# Nanobody mutations at the surface of a Kairosalinivirus tail assembly chaperone

Target, a tail assembly chaperone from Kairosalinivirus (possibly a single domain of it): MADYEIQGYEFNLVPRTKANIDSVQSIIEDNEEKRRKMIQFVQDLAEDKDDPTDLDTDEAEAKAKEELGYAEVMNQWELRRAIFKEALSGPTDQLDMEQVTWDQLEEVRTDFLPPSMRYLDVLDAS

Starting nanobody (VHH): DVQLVESGGGLVQPGGSLRLSCAASESVFIFSNLAWYRQGPGEQRELVAVISVNGTIKYADSVKGRFTISRDNAKNMVYLLMSNLRPEDTAVYYCNRYRKEPWGQGTQVTVSS

The site includes a helical face of the target, from Arg35 to Glu47, and an acidic stretch from Asp51 to Glu61. The binder's CDR1 and CDR2 loops reach both, while CDR3 meets the acidic stretch. Residues are numbered sequentially along each chain, without an antibody numbering scheme.

All structures and binding outcomes here are computer predictions, not measurements. Each trial makes one mutation in the best design so far, which is initially the starting nanobody.

## CDR1 at target Ile39 and the Thr53–Leu55 backbone

Trial 1 changes isoleucine 30 to threonine, and predicted binding is equivalent to that of the best design so far. Both side chains rest against target Ile39. Threonine is smaller and more polar but still branched, and it appears sufficient for this contact. The mutation is not kept.

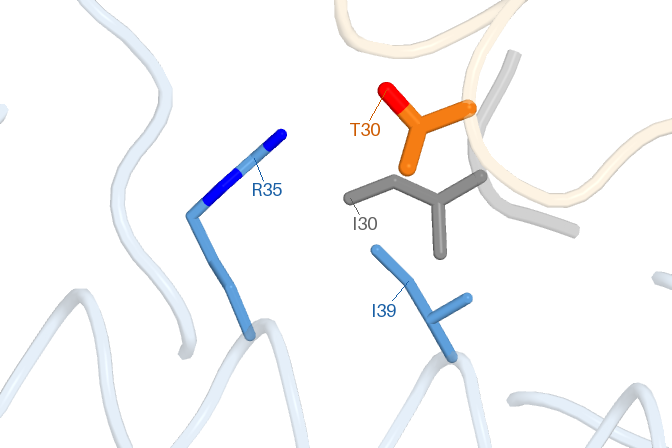
Isoleucine 30 to threonine near target Arg35 and Ile39, with the old side chain in gray, the new one in orange and target residues in blue. The close-ups each come from a single predicted structure, whose polar contacts are dashed; the text counts only contacts that most of the models share.

In trial 2, isoleucine 30 to valine is expected to leave the binder about as potent as the best design so far. Valine is one carbon shorter and still reaches target Ile39, so that carbon seems to contribute little. Ile30 stays.

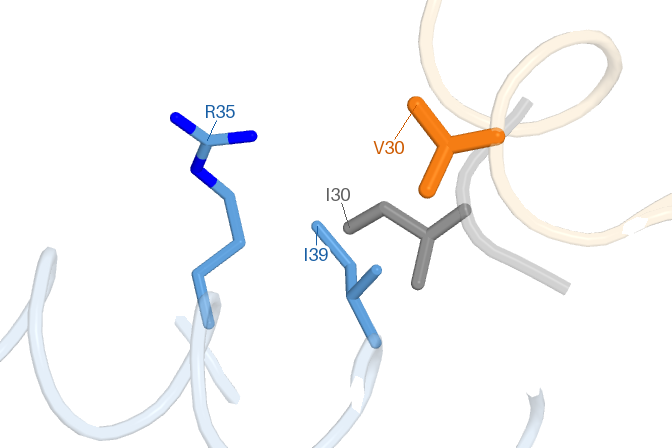
Isoleucine 30 to valine, with target Arg35 and Ile39.

For trial 3, asparagine 33 to lysine, the predicted outcome is a large loss. Asn33 hydrogen bonds to the backbone of target Thr53 and Leu55, whereas the lysine variant cannot be placed reliably on the target. A long, charged side chain probably cannot reproduce the close geometry of the short amide, even in acidic surroundings. Asn33 is retained.

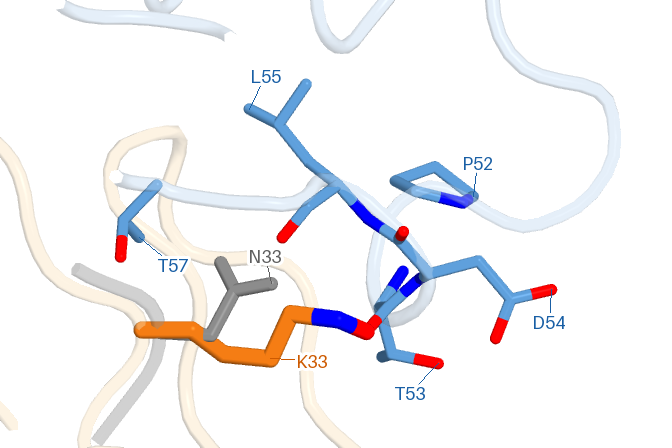
Asparagine 33 to lysine beside target Pro52, Thr53, Asp54, Leu55 and Thr57.

## CDR2 and CDR3 along the helix and acidic stretch

With serine 52 to isoleucine in trial 4, binding is expected to decrease relative to the best design so far. The binder's small Ser52 lies against target Pro52. The variant's binding mode is uncertain, but a bulky, branched side chain may crowd this close approach. The mutation is dropped.

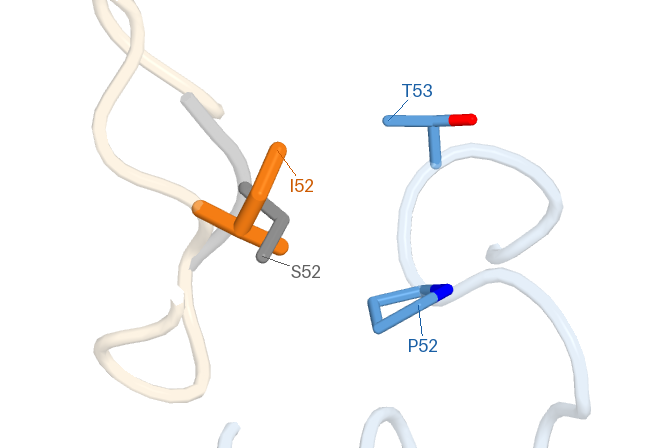
Serine 52 to isoleucine, with target Pro52 and Thr53.

Trial 5, asparagine 54 to proline, likely yields a poorer binder according to the prediction. The binder's Asn54 touches target Gln43, Ala46, Glu47 and Pro52, and no dependable arrangement emerges with proline. Proline restricts the backbone and removes its amide hydrogen, which may distort the CDR2 turn. Asn54 stays.

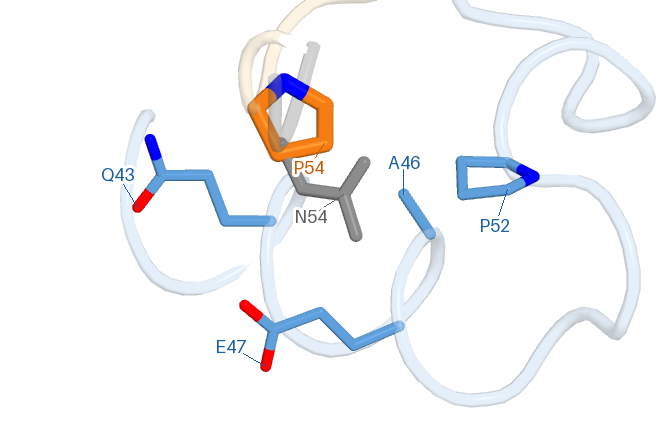
Asparagine 54 to proline among target Gln43, Ala46, Glu47 and Pro52.

Trial 6 changes asparagine 54 to leucine, and the computed result matches the best design so far. Leucine, similar in size and shape, touches the same target residues. Elsewhere, binder Asn33 adds a hydrogen bond to the backbone of target Pro52, and binder Lys58 settles against target Thr53, without a net benefit. Fit appears to matter more than polarity here. Leucine is not adopted.

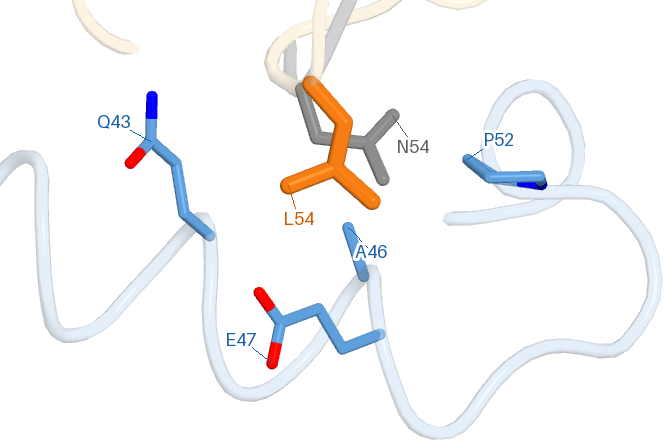
Asparagine 54 to leucine, with target Gln43, Ala46, Glu47 and Pro52.

In trial 7, lysine 100 to methionine is predicted to leave potency about unchanged. This CDR3 lysine forms salt bridges with target Asp56 and Asp58, while the uncharged methionine makes no lasting contact. Salt bridges exposed to water often contribute little net energy, which may explain why these are dispensable. Lys100 remains.

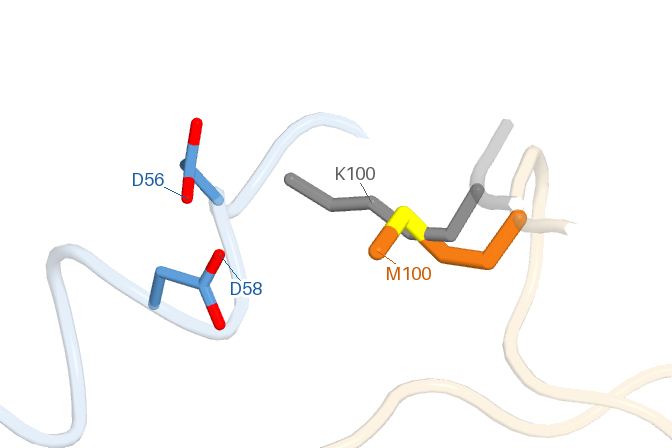
Lysine 100 to methionine near target Asp56 and Asp58.

For trial 8, lysine 58 to glycine, the modelled outcome is a loss against the best design so far. Lys58 in CDR2 forms a salt bridge with target Asp51 and a hydrogen bond with target Thr53. Glycine can supply neither, and the variant has no well-defined placement. Lost polar contacts and a more flexible backbone are both possible causes. Lys58 is retained.

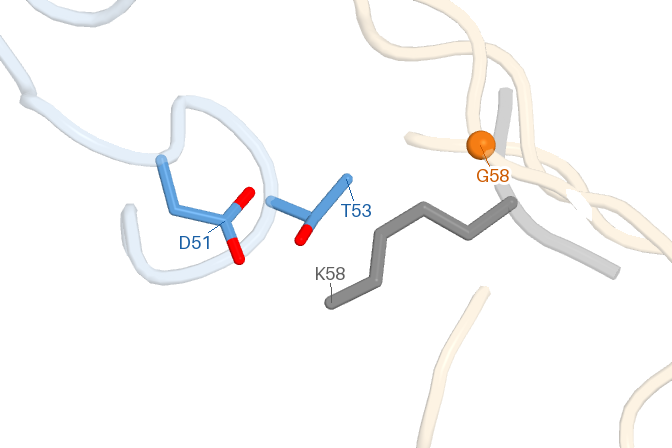
Lysine 58 to glycine, with target Asp51 and Thr53.

With asparagine 54 to tyrosine in trial 9, binding is expected to fall sharply. No trustworthy complex is obtained. Since leucine is tolerated, the aromatic ring is probably too large for the space that Asn54 occupies between the target helix and target Pro52. The mutation is discarded.

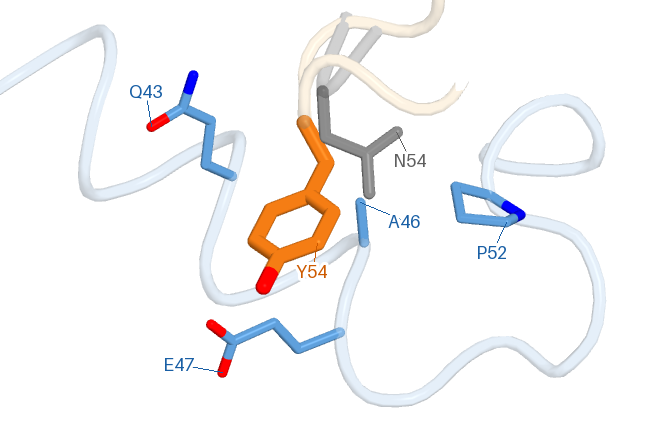
Asparagine 54 to tyrosine among target Gln43, Ala46, Glu47 and Pro52.

Trial 10, valine 53 to leucine, gives what is predicted to be a poorer binder than the best design so far. Val53 sits against target Val42, and its backbone hydrogen bonds to target Gln43. The variant's position is unresolved. Leucine is also hydrophobic, so its extra length or different branching may push the loop off the helix. Val53 stays.

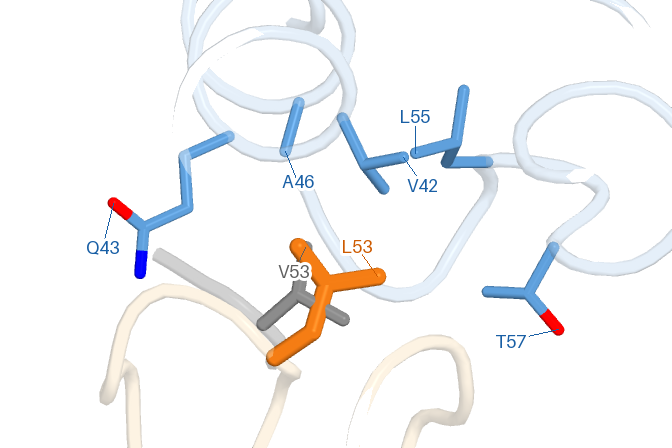
Valine 53 to leucine beside target Val42, Gln43, Ala46, Leu55 and Thr57.

Trial 11 changes arginine 97 to glutamine, and the prediction is equivalent to the best design so far. The arginine's salt bridge with target Asp58 disappears, and glutamine finds no consistent partner. Binder Lys100 also pairs with that aspartate in the starting design, so the two charges may be partly redundant. Arg97 remains.

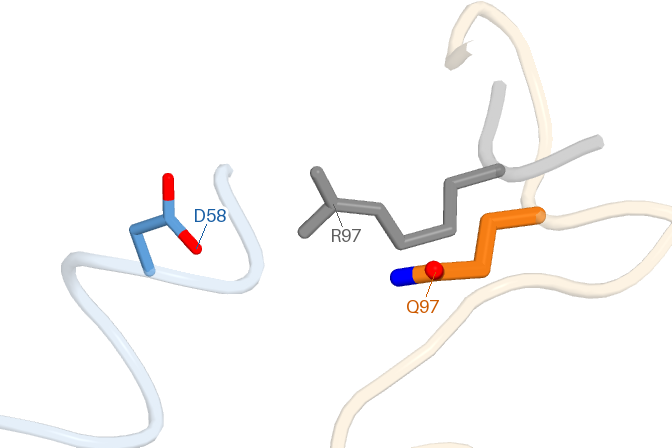
Arginine 97 to glutamine, with target Asp58.

## Binder residues around target Thr53 and the end of the helix

In trial 12, asparagine 33 to tyrosine is predicted to make the binder far less potent. The bonds from Asn33 to the backbone of target Thr53 and Leu55 give way to a complex too uncertain to interpret. Lysine and tyrosine differ chemically, but both are larger than asparagine and lack its amide, suggesting a need for a compact hydrogen-bonding group. Asn33 is retained.

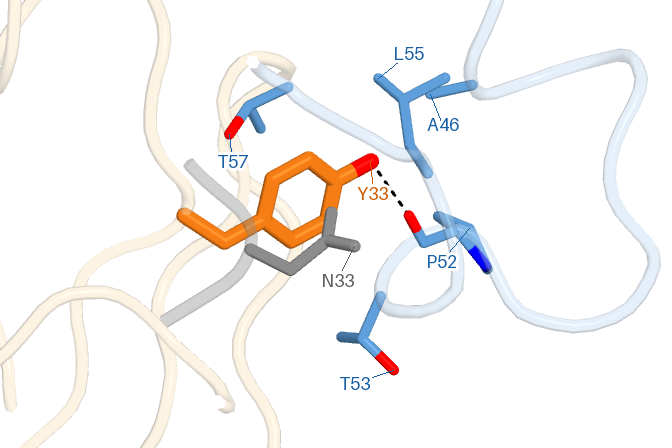
Asparagine 33 to tyrosine near target Ala46, Pro52, Thr53, Leu55 and Thr57.

For trial 13, tyrosine 98 to isoleucine, the computed outcome is a loss. The CDR3 tyrosine lies against target Thr53, while the isoleucine variant has no clear binding mode. A shorter, branched side chain may fail to cover the threonine as a flat ring does. Tyr98 stays.

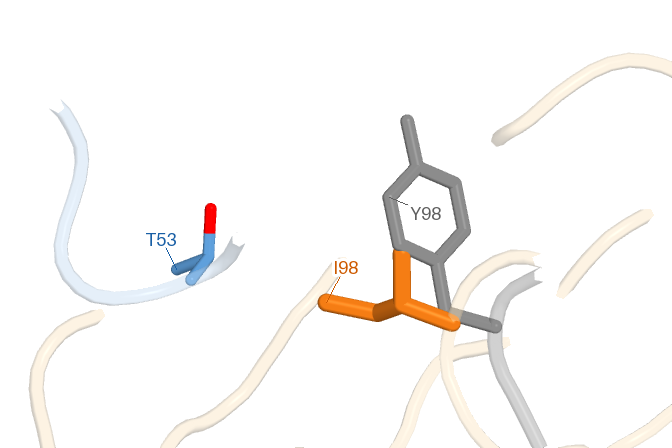
Tyrosine 98 to isoleucine, with target Thr53.

With valine 50 to asparagine in trial 14, binding is expected to weaken relative to the best design so far. Val50 also contacts target Thr53, and the variant cannot be positioned with confidence. An amide may be costly to bury where valine offers a nonpolar surface. The mutation is dropped.

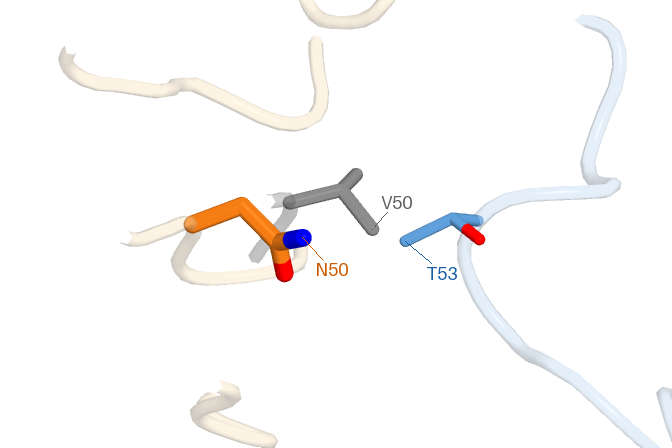
Valine 50 to asparagine beside target Thr53.

Trial 15, asparagine 54 to aspartate, is predicted to give a poorer binder. Its placement is uncertain, but the mutation preserves size while adding negative charge at a position next to target Glu47. Repulsion is a plausible cause, consistent with the tolerance of neutral leucine. Asn54 stays.

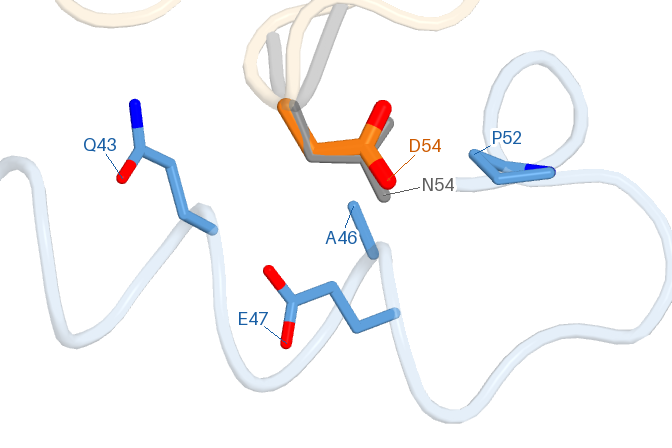
Asparagine 54 to aspartate among target Gln43, Ala46, Glu47 and Pro52.

## CDR1 and the surface around target Arg35

Trial 16 changes isoleucine 30 to asparagine, and predicted binding is better than that of the best design so far. Asparagine touches target Ile39, just as isoleucine, threonine and valine do, so the contacts do not explain the gain. It is the only one of these residues without a branch at the beta carbon, which might ease the loop's conformation. Asn30 is carried forward.

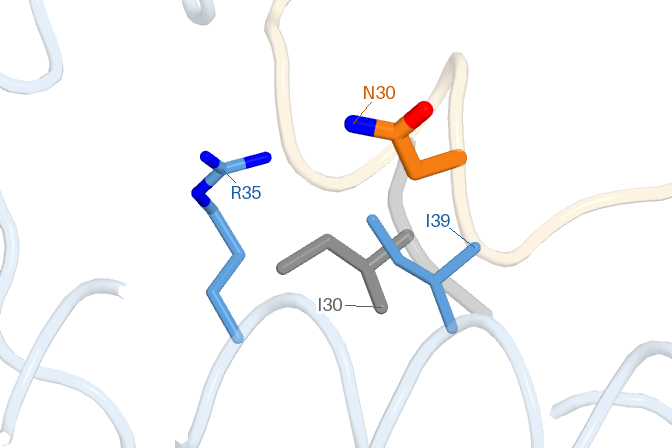
Isoleucine 30 to asparagine, with target Arg35 and Ile39.

In trial 17, phenylalanine 31 to tryptophan is expected to make the binder more potent than the best design so far, which now carries Asn30. Phe31 contacts target Met38, Ile39, Val42 and Glu61, and its backbone hydrogen bonds to target Thr57. Tryptophan lacks that backbone bond but keeps the packing, extends it to target Arg35 and Val73, and hydrogen bonds to Glu61. The larger ring seems to fill this mostly hydrophobic patch better, with a ring NH suited to the glutamate.

Neighboring contacts also shift. Binder Ser27 gains a hydrogen bond to the backbone of target Met74, and binder Asn30 gains one to target Arg35, which loses its salt bridge with binder Glu26. Binder Val53 trades packing against target Thr57 for Gln43. Trp31 is carried forward with Asn30.

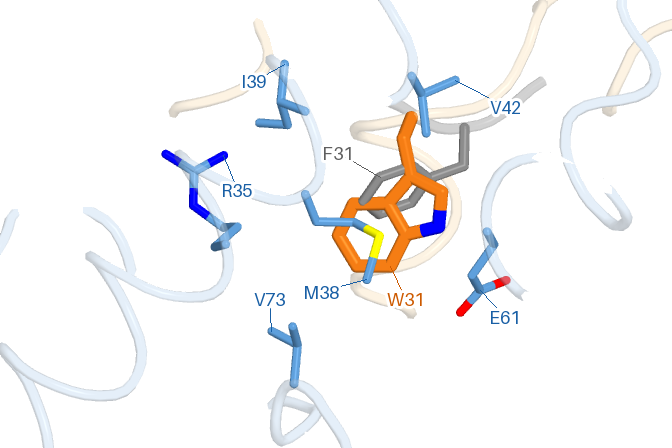
Phenylalanine 31 to tryptophan among target Arg35, Met38, Ile39, Val42, Glu61 and Val73.

For trial 18, serine 27 to proline, the predicted outcome is a gain over the best design so far. The serine's hydrogen bond to the backbone of target Met74 is replaced by packing against the target loop at Val73, Met74 and Asn75. Binder Glu26 also comes to rest on target Asn75, while binder Lys100 loses its salt bridge with target Asp56. Proline may help both by offering a compact nonpolar surface and by stiffening CDR1. Pro27 joins Asn30 and Trp31.

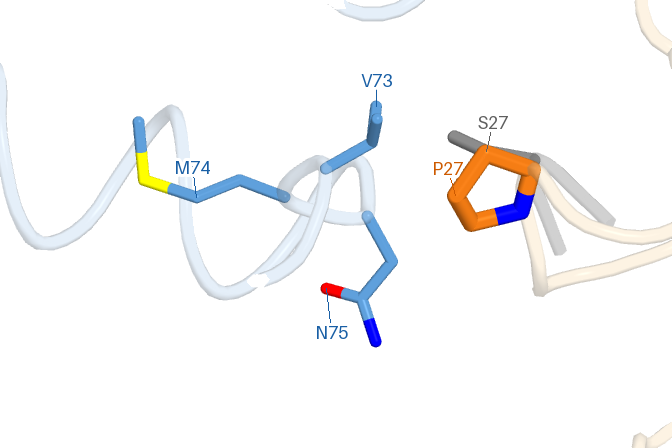
Serine 27 to proline beside target Val73, Met74 and Asn75.

With proline 27 to isoleucine in trial 19, binding is expected to decrease relative to the best design so far. Isoleucine still touches target Val73 and Asn75 but misses Met74. Binder Glu26 loses its hydrogen bond and packing with target Asn75, and binder Asn30 no longer packs against target Arg35. The salt bridge from binder Lys100 to target Asp56 returns without making up the difference. Proline's advantage therefore probably involves its shape and backbone constraint, beyond hydrophobicity alone. Pro27 is retained.

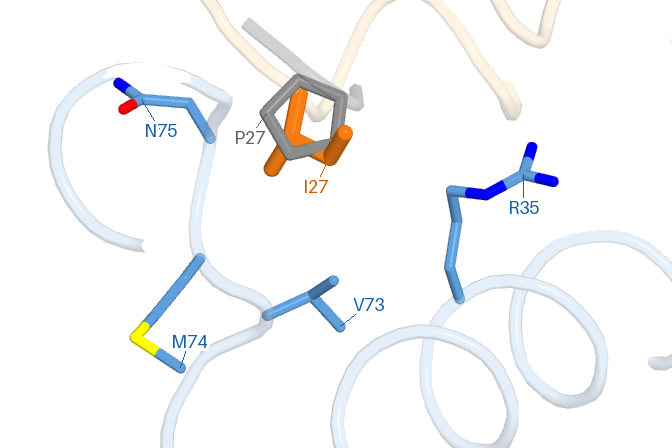
Proline 27 to isoleucine, with target Arg35, Val73, Met74 and Asn75.

## The resulting complex

The best design overall comes from trial 18 and combines serine 27 to proline, isoleucine 30 to asparagine and phenylalanine 31 to tryptophan, all in CDR1. It is predicted to bind far better than the starting nanobody, and its interface is modelled with confidence.

Final sequence: DVQLVESGGGLVQPGGSLRLSCAASEPVFNWSNLAWYRQGPGEQRELVAVISVNGTIKYADSVKGRFTISRDNAKNMVYLLMSNLRPEDTAVYYCNRYRKEPWGQGTQVTVSS

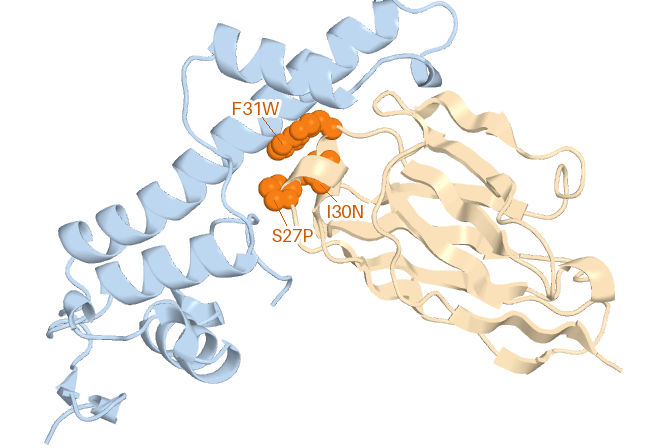
The whole final complex, with the target in pale blue, the binder in pale orange and the side chains that differ from the start as orange spheres.

## What the predictions favor on this target

In CDR1, the predictions favor tryptophan at position 31, covering the patch around target Met38, Ile39 and Val42 and hydrogen bonding to Glu61. Proline at position 27 suits the target's Val73–Asn75 loop better than serine or isoleucine. Asparagine is preferred at position 30, beside target Arg35 and Ile39, although the reason remains uncertain.

Around target Pro52 and Thr53, the predictions favor the binder's original residues: a compact amide at 33 for the target backbone, nonpolar valine at 50, small serine at 52, an aromatic ring at 98, and lysine at 58 to reach target Asp51. Against the helix, binder position 53 prefers valine to leucine, and position 54 accepts a neutral, medium-sized residue such as asparagine or leucine.

The changes to avoid are added bulk at binder positions 33, 52 and 53, a polar amide at 50, glycine at 58, isoleucine at 98, and proline, a large ring or negative charge at 54. Although the target is acidic, the salt bridges from binder Arg97 and Lys100 can each be removed singly with little predicted effect, so close fit and well-placed hydrogen bonds appear to deserve priority over positive charge in CDR3.